Researcher: The target is a bacterial isoprenyl transferase: MPNHVAIVMDGNGRWATQRGLRRTEGHKMGEAVVIDIACGAIELGIKWLSLYAFSTENWKRSAEEVRFLMGFNRDVVRRRRENLKEMGVRIRWVGSRPRLWRSVINELAVAEQMTKYNDVITINYCVNYGGRTEIADATRQIAREVAAGRLNPERISESTISRYMQRPDIPDVDLFLRTSGEQRSSNFMLWQAAYAEYIFQDKLWPDYDRRDLWAACEEYASRNRRFGSA

The starting nanobody, numbered sequentially along its chain, is: DVQLVESGGGLVQAGGSLRLSCAASGFTDDDLYDYWGRQAPGKGREWVSGIIPEDGFAAYASSVKGRFTISRDNAKNTLYLQMNNLKPEDTALYYCAKALIGPPPREYWGQGTQVTVSS

Structure prediction before any mutation:
Amino acid sequence: MPNHVAIVMDGNGRWATQRGLRRTEGHKMGEAVVIDIACGAIELGIKWLSLYAFSTENWKRSAEEVRFLMGFNRDVVRRRRENLKEMGVRIRWVGSRPRLWRSVINELAVAEQMTKYNDVITINYCVNYGGRTEIADATRQIAREVAAGRLNPERISESTISRYMQRPDIPDVDLFLRTSGEQRSSNFMLWQAAYAEYIFQDKLWPDYDRRDLWAACEEYASRNRRFGSA
Amino acid sequence: DVQLVESGGGLVQAGGSLRLSCAASGFTDDDLYDYWGRQAPGKGREWVSGIIPEDGFAAYASSVKGRFTISRDNAKNTLYLQMNNLKPEDTALYYCAKALIGPPPREYWGQGTQVTVSS
């Protein structure tokens, strides 16, 4: 089984549009799916789950949808954090501060604080996340350390970059999943997923459940059982 | 240098009350949030309560909810924990902490103040 699974939870808007519903209805349906997948990941023995909840590119959506997503993320975190704590989930925010509502950051901070000693599974809730932004921020901090004389530029390595990522304890992604049929990473976990197995699934996120996660993990296992004979 | 200093611990009978204080100095970062943790002898660390600076939202561990109240005096840069109806199982070293809101992680800890609740 993979140790770290990263998921681009795509298709909420399309699911709603296909049904003549507002895009916000698709996002609402996705909340229960997140909980089901967290349970399924625990059952499979997955230790790290990274969920792409809001990308830095999502700011380009309509002001109405962005406002909905900000309030929705705030409210989902507040509604679910007690249950996640009781499940043994350690949850934390990964993402950038600029433009993100303070209320979302605050609810994530409380959730992270409440769950910090849990060890059944770690969930990285990625809000206002962009992989290129994460790398740019790491580069800026490294440059500041070099300018201060605390870091030798000739000794900068891959491990140096990893230490300056937003959450340095995140292990490499083993399995990268994306729903709704698109076959691209969309700036998610760029550094951490360099060696990941990628599986792209056609199902839209509101229709997804832990059985689809099981199937993806079976495919992952199949890939790793092959010998180098050939 | 940053510093967190707890005070107000001591020995108290079951059913009694104590108020812990945590004086903070040297902090210039506005994005830090405050919490109390505790560690009983021979047990792991336990998060007790936290408070969000800007909206005053407080959260509590289920074991202390309804008995403990967290608060902050922003003018004095001091964090408080009012502990009422104390029980022997509340006996622990209580420490305050400040943590950065969001990545990258940074945490600062005090040395702690002992609370002992006799039956």
């Amino acid at each position: 089984m993979p140790n770290h699974v990263a998921i681009v939870m795509d298709g909420n808007g399309r699911w709603a549009t296909q049904r003549g519903l507002r895009r916000t209805e698709g996002h609402k349906m996705g909340e229960a799916v997140v909980i089901d997948i967290a349970c399924g990941a625990i059952e499979l023995g997955i230790k790290w789950l990274s969920l792409y909840a809001f990308s830095t590119e999502n700011w380009k959506r309509s002001a109405e949808e962005v406002r909905f997503l900000m309030g929705f993320n705030r409210d989902v975190v507040r509604r679910r954090r007690e249950n996640l704590k009781e499940m043994g989930v350690r949850i934390r925010w990964v993402g950038s501060r600029p433009r993100l509502w303070r209320s979302v950051i605050n609810e994530l901070a409380v959730a992270e604080q409440m769950t910090k000693y849990n060890d059944v599974i770690t969930i990285n809730y990625c809000v206002n996340y962009g992989g290129r932004t994460e790398i740019a921020d790491a580069t800026r901090q490294i440059a500041r350390e070099v300018a201060a004389g605390r870091l030798n530029p000739e000794r900068i390595s891959e491990s140096t970059i990893s230490r300056y990522m937003q959450r340095p304890d995140i292990p490499d992604v083993d399995l990268f999943l994306r729903t709704s049929g698109e076959q691209r990473s969309s700036n998610f976990m760029l550094w951490q997923a360099a060696y990941a197995e990628y599986i792209f699934q056609d199902k839209l996120w509101p229709d997804y459940d832990r059985r689809d996660l099981w199937a993806a993990c079976e495919e992952y296992a199949s890939r790793n059982r092959r010998f180098g004979s050939a | 240098d940053v510093q967190l200093v707890e005070s107000g611990g001591g020995l108290v009978q079951a059913g009694g009350s104590l108020r812990l204080s945590c004086a903070a100095s040297g902090f210039t970062d506005d994005d830090l949030y405050d919490y109390w943790g505790r560690q009983a002898p021979g047990k792991g660390r336990e998060w007790v309560s936290g408070i969000i600076p800007e909206d005053g939202f407080a959260a509590y561990a289920s074991s202390v909810k309804g008995r403990f109240t967290i608060s902050r005096d922003n003018a004095k840069n001091t964090l408080y924990l009012q502990m009422n109806n104390l029980k022997p199982e509340d006996t622990a070293l209580y420490y305050c902490a400040k943590a950065l809101i969001g990545p990258p992680p940074r945490e600062y800890w005090g040395q702690g103040t002992q609370v002992t609740v006799s039956s």

Modeller: All the structures and binding effects here come from computation rather than measurement.

Researcher: What does Y35->E do in the binder's CDR1?

Modeller: It is predicted to be neutral. The tyrosine rests against target Q113 and hydrogen-bonds to K116, whereas glutamate forms a salt bridge with that lysine. Binder I101 also picks up Q113. The exchange appears even, and the starting design remains the parent.

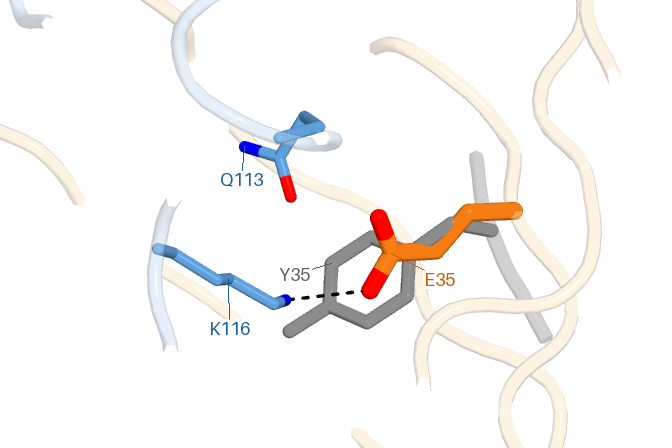
Y35->E beside target Q113 and K116, with the old side chain gray, the new one orange and target residues blue. Only one of the repeated predictions is pictured each time, with dashes for its possible hydrogen bonds; the text counts only contacts that most of the models share.

Researcher: What about Y33->I + L100->V, in CDR1 and CDR3?

Modeller: Predicted affinity falls sharply. In the parent, Y33 lies against target A109 and Q113 on a helix, while L100 only grazes target R97. The variant cannot be placed reliably, so it has no new contacts to interpret. Losing the ring may matter, but neither substitution is isolated.

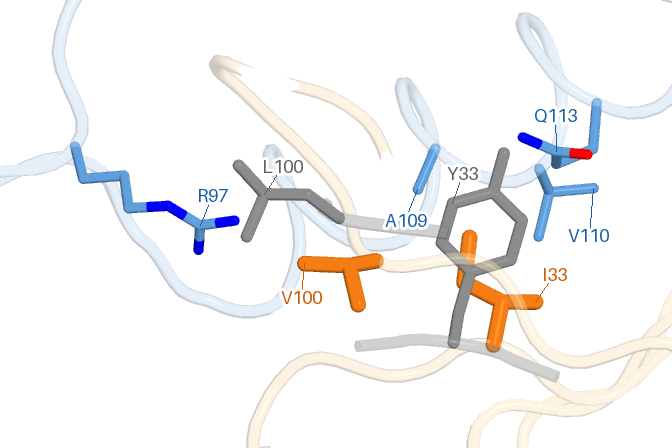
Y33->I + L100->V with target R97, A109, V110 and Q113.

Researcher: And P105->W in CDR3?

Modeller: The modelled interface improves greatly, and this becomes the parent. Proline touches only target R167; tryptophan keeps that contact and reaches W93, V94 and Q166. Its broad indole probably covers strand and loop surface that proline leaves open. Binder Y33 also gains target I105, and binder I101 gains target W93.

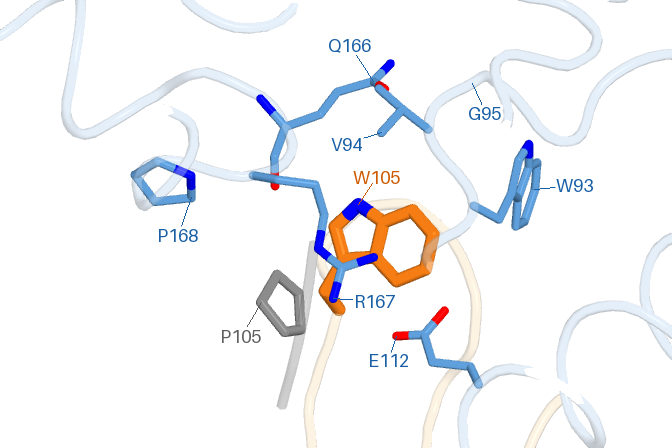
P105->W among target W93, V94, Q166 and R167.

Researcher: How does W105->Y compare at the same position?

Modeller: It ranks lower, so tryptophan stays. Tyrosine still meets target W93, Q166 and R167 and adds a hydrogen bond to the W93 backbone, but it loses V94. The larger ring system seems worth more here than the added polar bond.

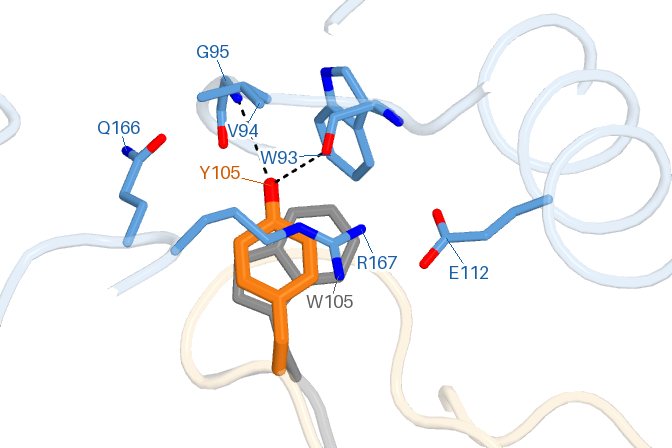
W105->Y with target W93, V94, Q166 and R167.

Researcher: What happens with I52->L + P103->A, in CDR2 and CDR3?

Modeller: The pair is predicted to be strongly deleterious. Leucine touches target N106 and V110 just as isoleucine does. Alanine keeps proline's contact with target Q166 but lacks its backbone hydrogen bond to R97. Removing proline may loosen the loop, or leucine's branching may fit poorly, but the contacts alone hardly explain so large a drop.

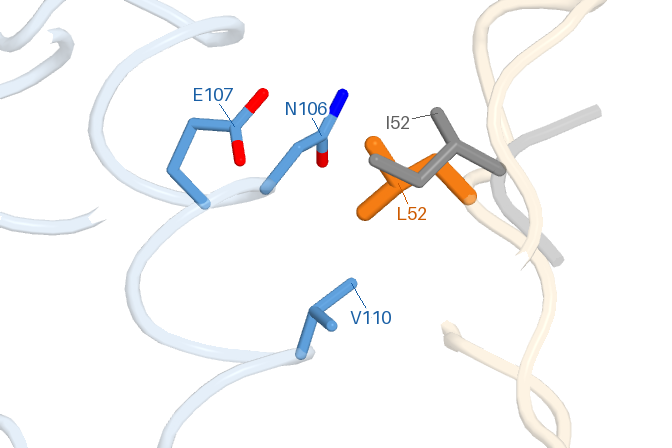
I52->L beside target N106, E107 and V110.

Researcher: What is the effect of G102->A in CDR3?

Modeller: It is predicted to diminish binding. Glycine makes a backbone hydrogen bond to target R97; alanine presses against W93 and R97 without that bond. Binder I101 also loses target W93, and binder Y33 loses target I105. Even a methyl group may disturb how this loop sits.

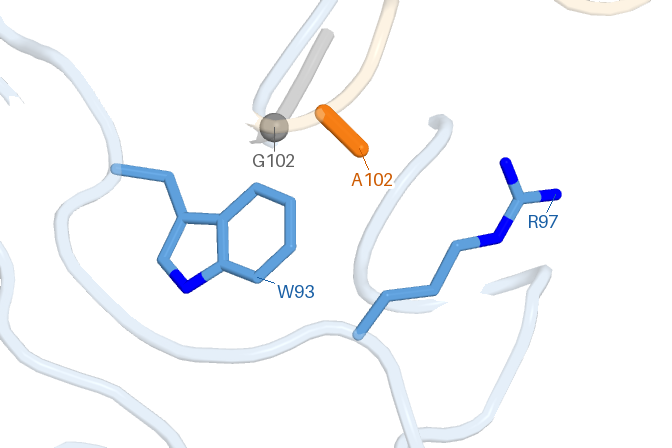
G102->A next to target W93 and R97.

Researcher: And F57->E + L100->D, in CDR2 and CDR3?

Modeller: The modelled interface deteriorates. F57 leans on target R78, and glutamate turns that into a salt bridge, but it also sits near the target's negatively charged E107. D100 has no stable partner, and binder I101 loses its backbone bond to target R97. Charge repulsion or a disturbed CDR3 could each contribute.

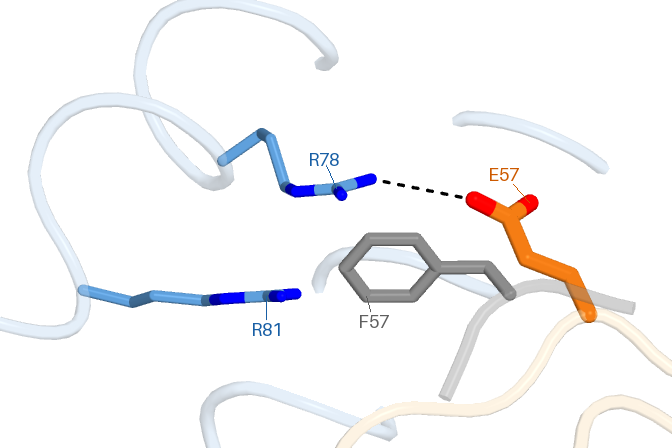
F57->E near target R78 and R81.

Researcher: How does Y35->T + L100->E fare?

Modeller: Predicted affinity falls. Threonine retains tyrosine's contact with target Q113, while glutamate gives up leucine's faint touch on R97. Binder Y33 trades target I105 and N106, including a hydrogen bond, for V110 and Q113. That rearrangement along the helix may be the cost, though either substitution could cause it.

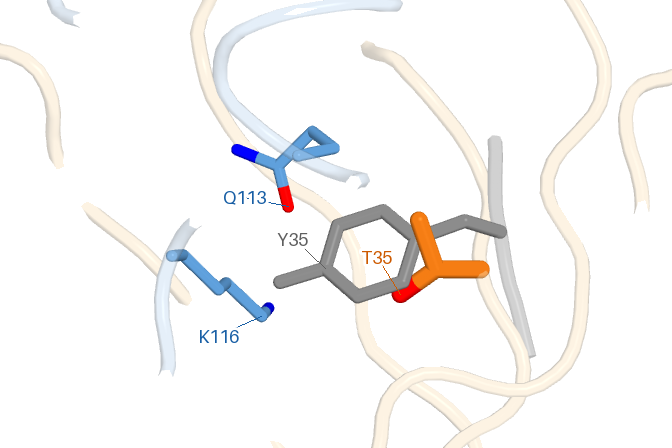
Y35->T with target Q113 and K116.

Researcher: What about G56->D + A99->S, in CDR2 and CDR3?

Modeller: Together they are predicted to be beneficial, and both join W105 in the parent. Neither position holds a lasting contact with the target, before or after. Binder Y33 gains a hydrogen bond to target R102, while framework W109 loses target K116. An indirect effect on loop shape is possible, but the contacts do not settle it.

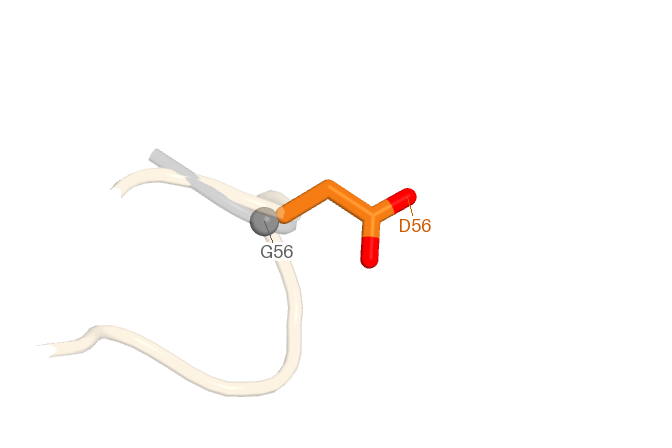
G56->D, with no target residue close enough to draw.

Researcher: What does Y33->F + W105->L do?

Modeller: This variant ranks far lower, and the binder shifts position. Without the hydroxyl, residue 33 loses its hydrogen bonds to target R102 and N106 and lies against A109, V110 and Q113. Leucine leaves tryptophan's patch around target W93 and merely brushes E112 and Q113. Both anchors seem weakened, in unknown proportions.

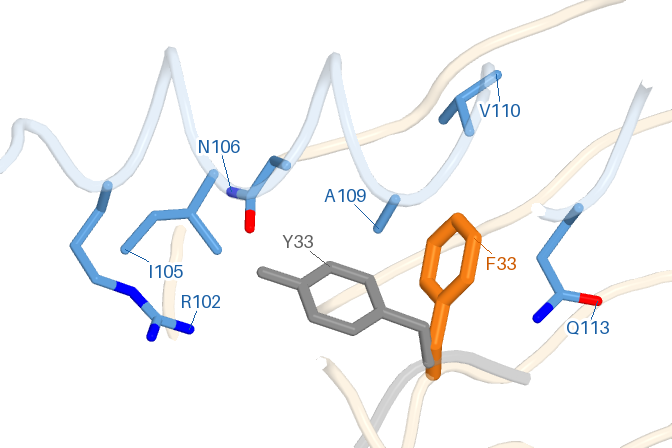
Y33->F alongside target R102, N106, A109 and Q113.

Researcher: And P103->Y on its own?

Modeller: It is predicted to be deleterious. Proline sits against target G95 and Q166, with a backbone bond to R97. Tyrosine reaches toward target D137 and Q141 and bonds to the backbones of A138 and Y164. Meanwhile, binder G102 loses its bond to target R97, and binder W105 loses target V94 and Q166. The new contacts apparently fail to repay the disruption to their neighbours.

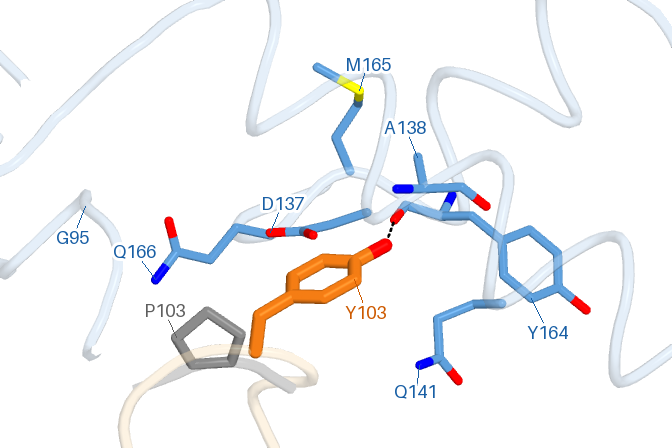
P103->Y among target G95, D137, A138, Q141, Y164 and Q166.

Researcher: How does D31->S in CDR1 turn out?

Modeller: Predicted affinity is essentially unchanged, so the parent is kept. Aspartate forms salt bridges with target R97 and R102, and serine has no persistent contact. The binder shifts, with its Y33 moving from target R102, I105 and N106 toward E112 and Q113. This alternative arrangement may offset the lost charge pairing.

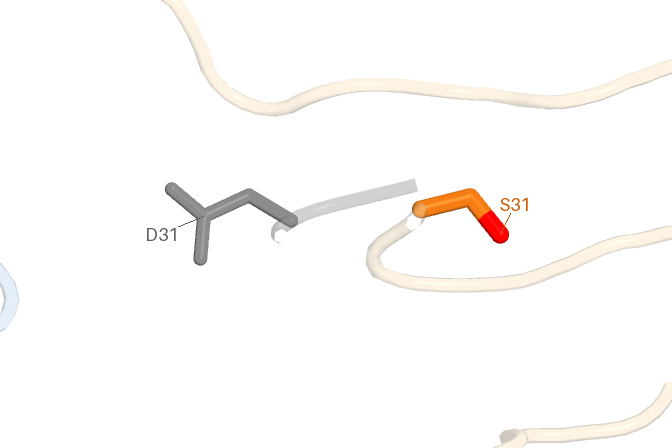
D31->S, with the old binder laid onto the new pose and no target residue near enough to show.

Researcher: What happens with Y33->Q + I101->Y, in CDR1 and CDR3?

Modeller: The modelled interface deteriorates severely. Glutamine keeps the hydrogen bond to target N106 but loses R102, I105 and A109. Y101 retains isoleucine's contacts and adds others, including hydrogen bonds to target E112, R167 and the W93 backbone. However, binder G102 loses its bond to target R97, and the framework loses contacts with target Y117. The missing ring at 33 or the extra bulk at 101 could be responsible.

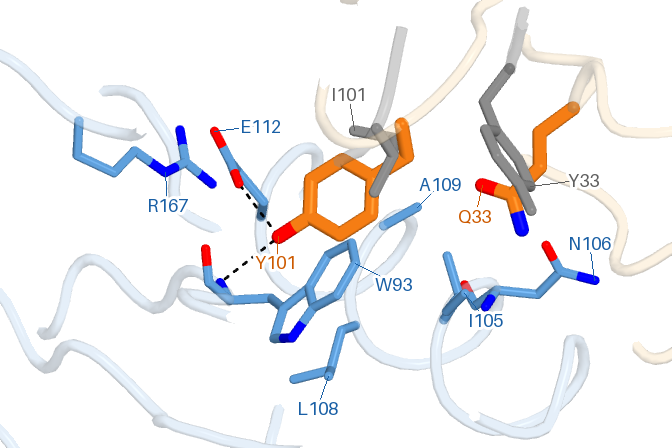
Y33->Q + I101->Y with target W93, I105, N106, A109, E112 and R167.

Researcher: And D31->T?

Modeller: That ranks lower. Like serine, threonine gives up the salt bridges to target R97 and R102. Binder Y33 also loses target I105, and binder P103 loses its backbone bond to R97. Since serine is tolerated, lost charge alone is an incomplete explanation; threonine may not allow the same compensating shift.

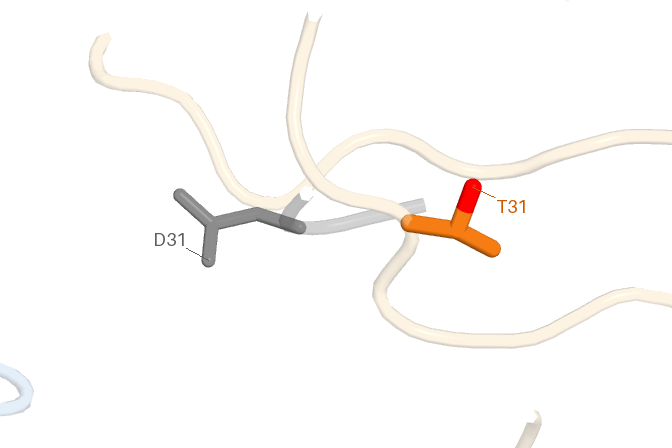
D31->T, with the old binder overlaid on the new pose and no target residue within drawing range.

Researcher: What does W105->Y do now that the parent carries D56 and S99?

Modeller: Predicted affinity falls here too. Tyrosine bonds to the backbone of target W93 and touches Q166 and R167, but lacks tryptophan's packing against W93 and V94. Binder G102 also loses its bond to target R97. Both backgrounds suggest that this patch suits the larger indole.

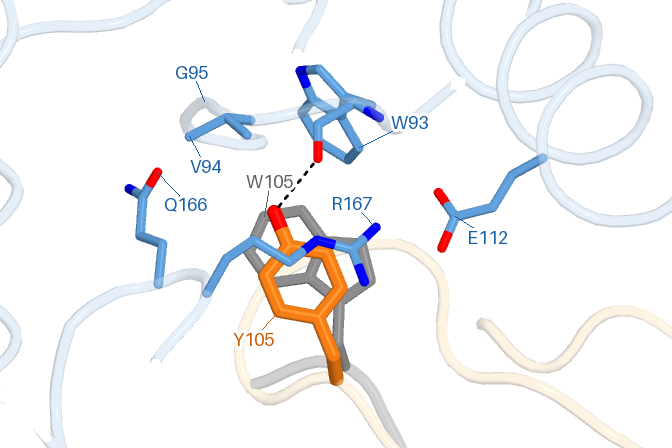
W105->Y beside target W93, V94, Q166 and R167.

Researcher: How about P103->I?

Modeller: The substitution is predicted to diminish binding. Isoleucine touches target D137 in place of G95, Q166 and R97. Binder W105 gains a backbone bond with target Q166, but binder I101 loses target A109 and its own bond to R97. As with the other replacements at 103, proline's constrained backbone may be what is missed.

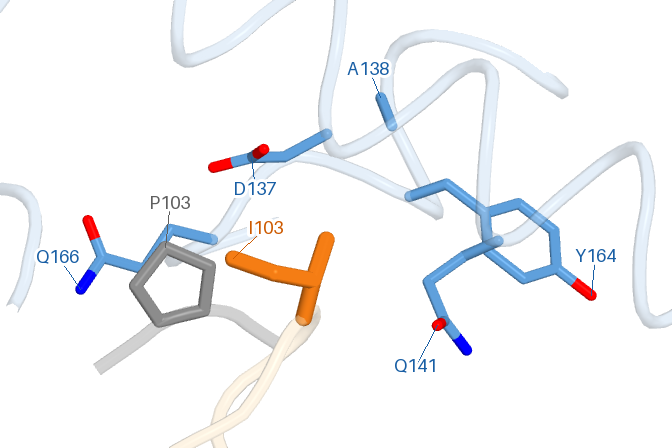
P103->I near target D137, Y164 and Q166, with the old binder laid onto the new pose.

Researcher: And G50->S + I52->S, both in CDR2?

Modeller: The pair is predicted to boost binding and is carried forward. Glycine scarcely reaches target Q113, whereas S50 hydrogen-bonds to it. S52 gives up isoleucine's contact with target V110 and only skims N106, but binder W47 gains V110 and binder F57 gains N106. Binder D31 loses its salt bridge to target R97. The new bond and a smaller side chain may let the binder settle against the helix, although neither serine is assessed alone.

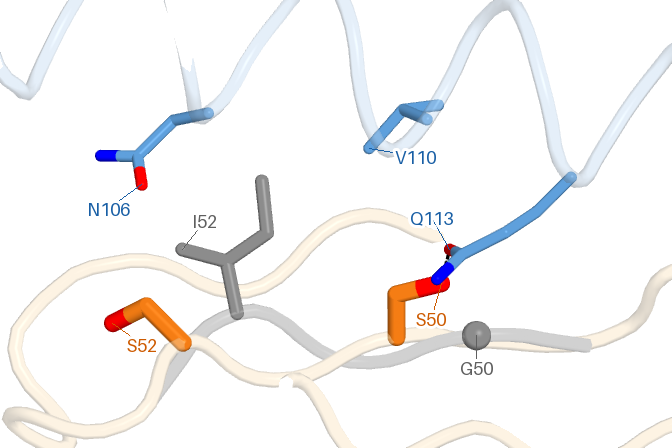
G50->S + I52->S with target N106, V110 and Q113.

Researcher: Which design is best overall?

Modeller: The one combining G50->S + I52->S + G56->D + A99->S + P105->W. It ranks far higher than the start and has a confidently predicted interface. Its sequence is: DVQLVESGGGLVQAGGSLRLSCAASGFTDDDLYDYWGRQAPGKGREWVSSISPEDDFAAYASSVKGRFTISRDNAKNTLYLQMNNLKPEDTALYYCAKSLIGPPWREYWGQGTQVTVSS

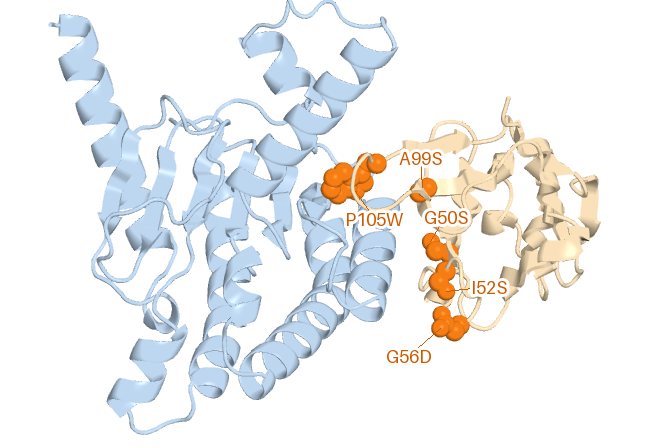
The whole final complex, with the target pale blue, the binder pale orange and side chains that differ from the start as orange spheres.

Researcher: What does this target want from a binder?

Modeller: The predictions most clearly favor tryptophan at binder 105, covering target W93, V94, Q166 and R167. Nearby, they favor hydrophobic I101, small G102 and rigid P103, whose backbones bond to target R97. Binder Y33 supplies a ring against target I105 and A109 and a hydrogen bond to N106, though its replacements all come paired with other substitutions.

Along that helix, the favored design places aromatic binder W47 and F57 against target V110, with small polar residues at binder 50 and 52 and a bond from S50 to target Q113. Its acidic E54 and E107 pair with target R102 and K116, respectively. D56 and S99 are favored together, without direct contact.

The predictions argue against shrinking binder 105, enlarging 102, replacing P103 or putting threonine at 31 and, less directly, against acids at 100. They also warn against adding contacts at the expense of CDR3's backbone hold on target R97.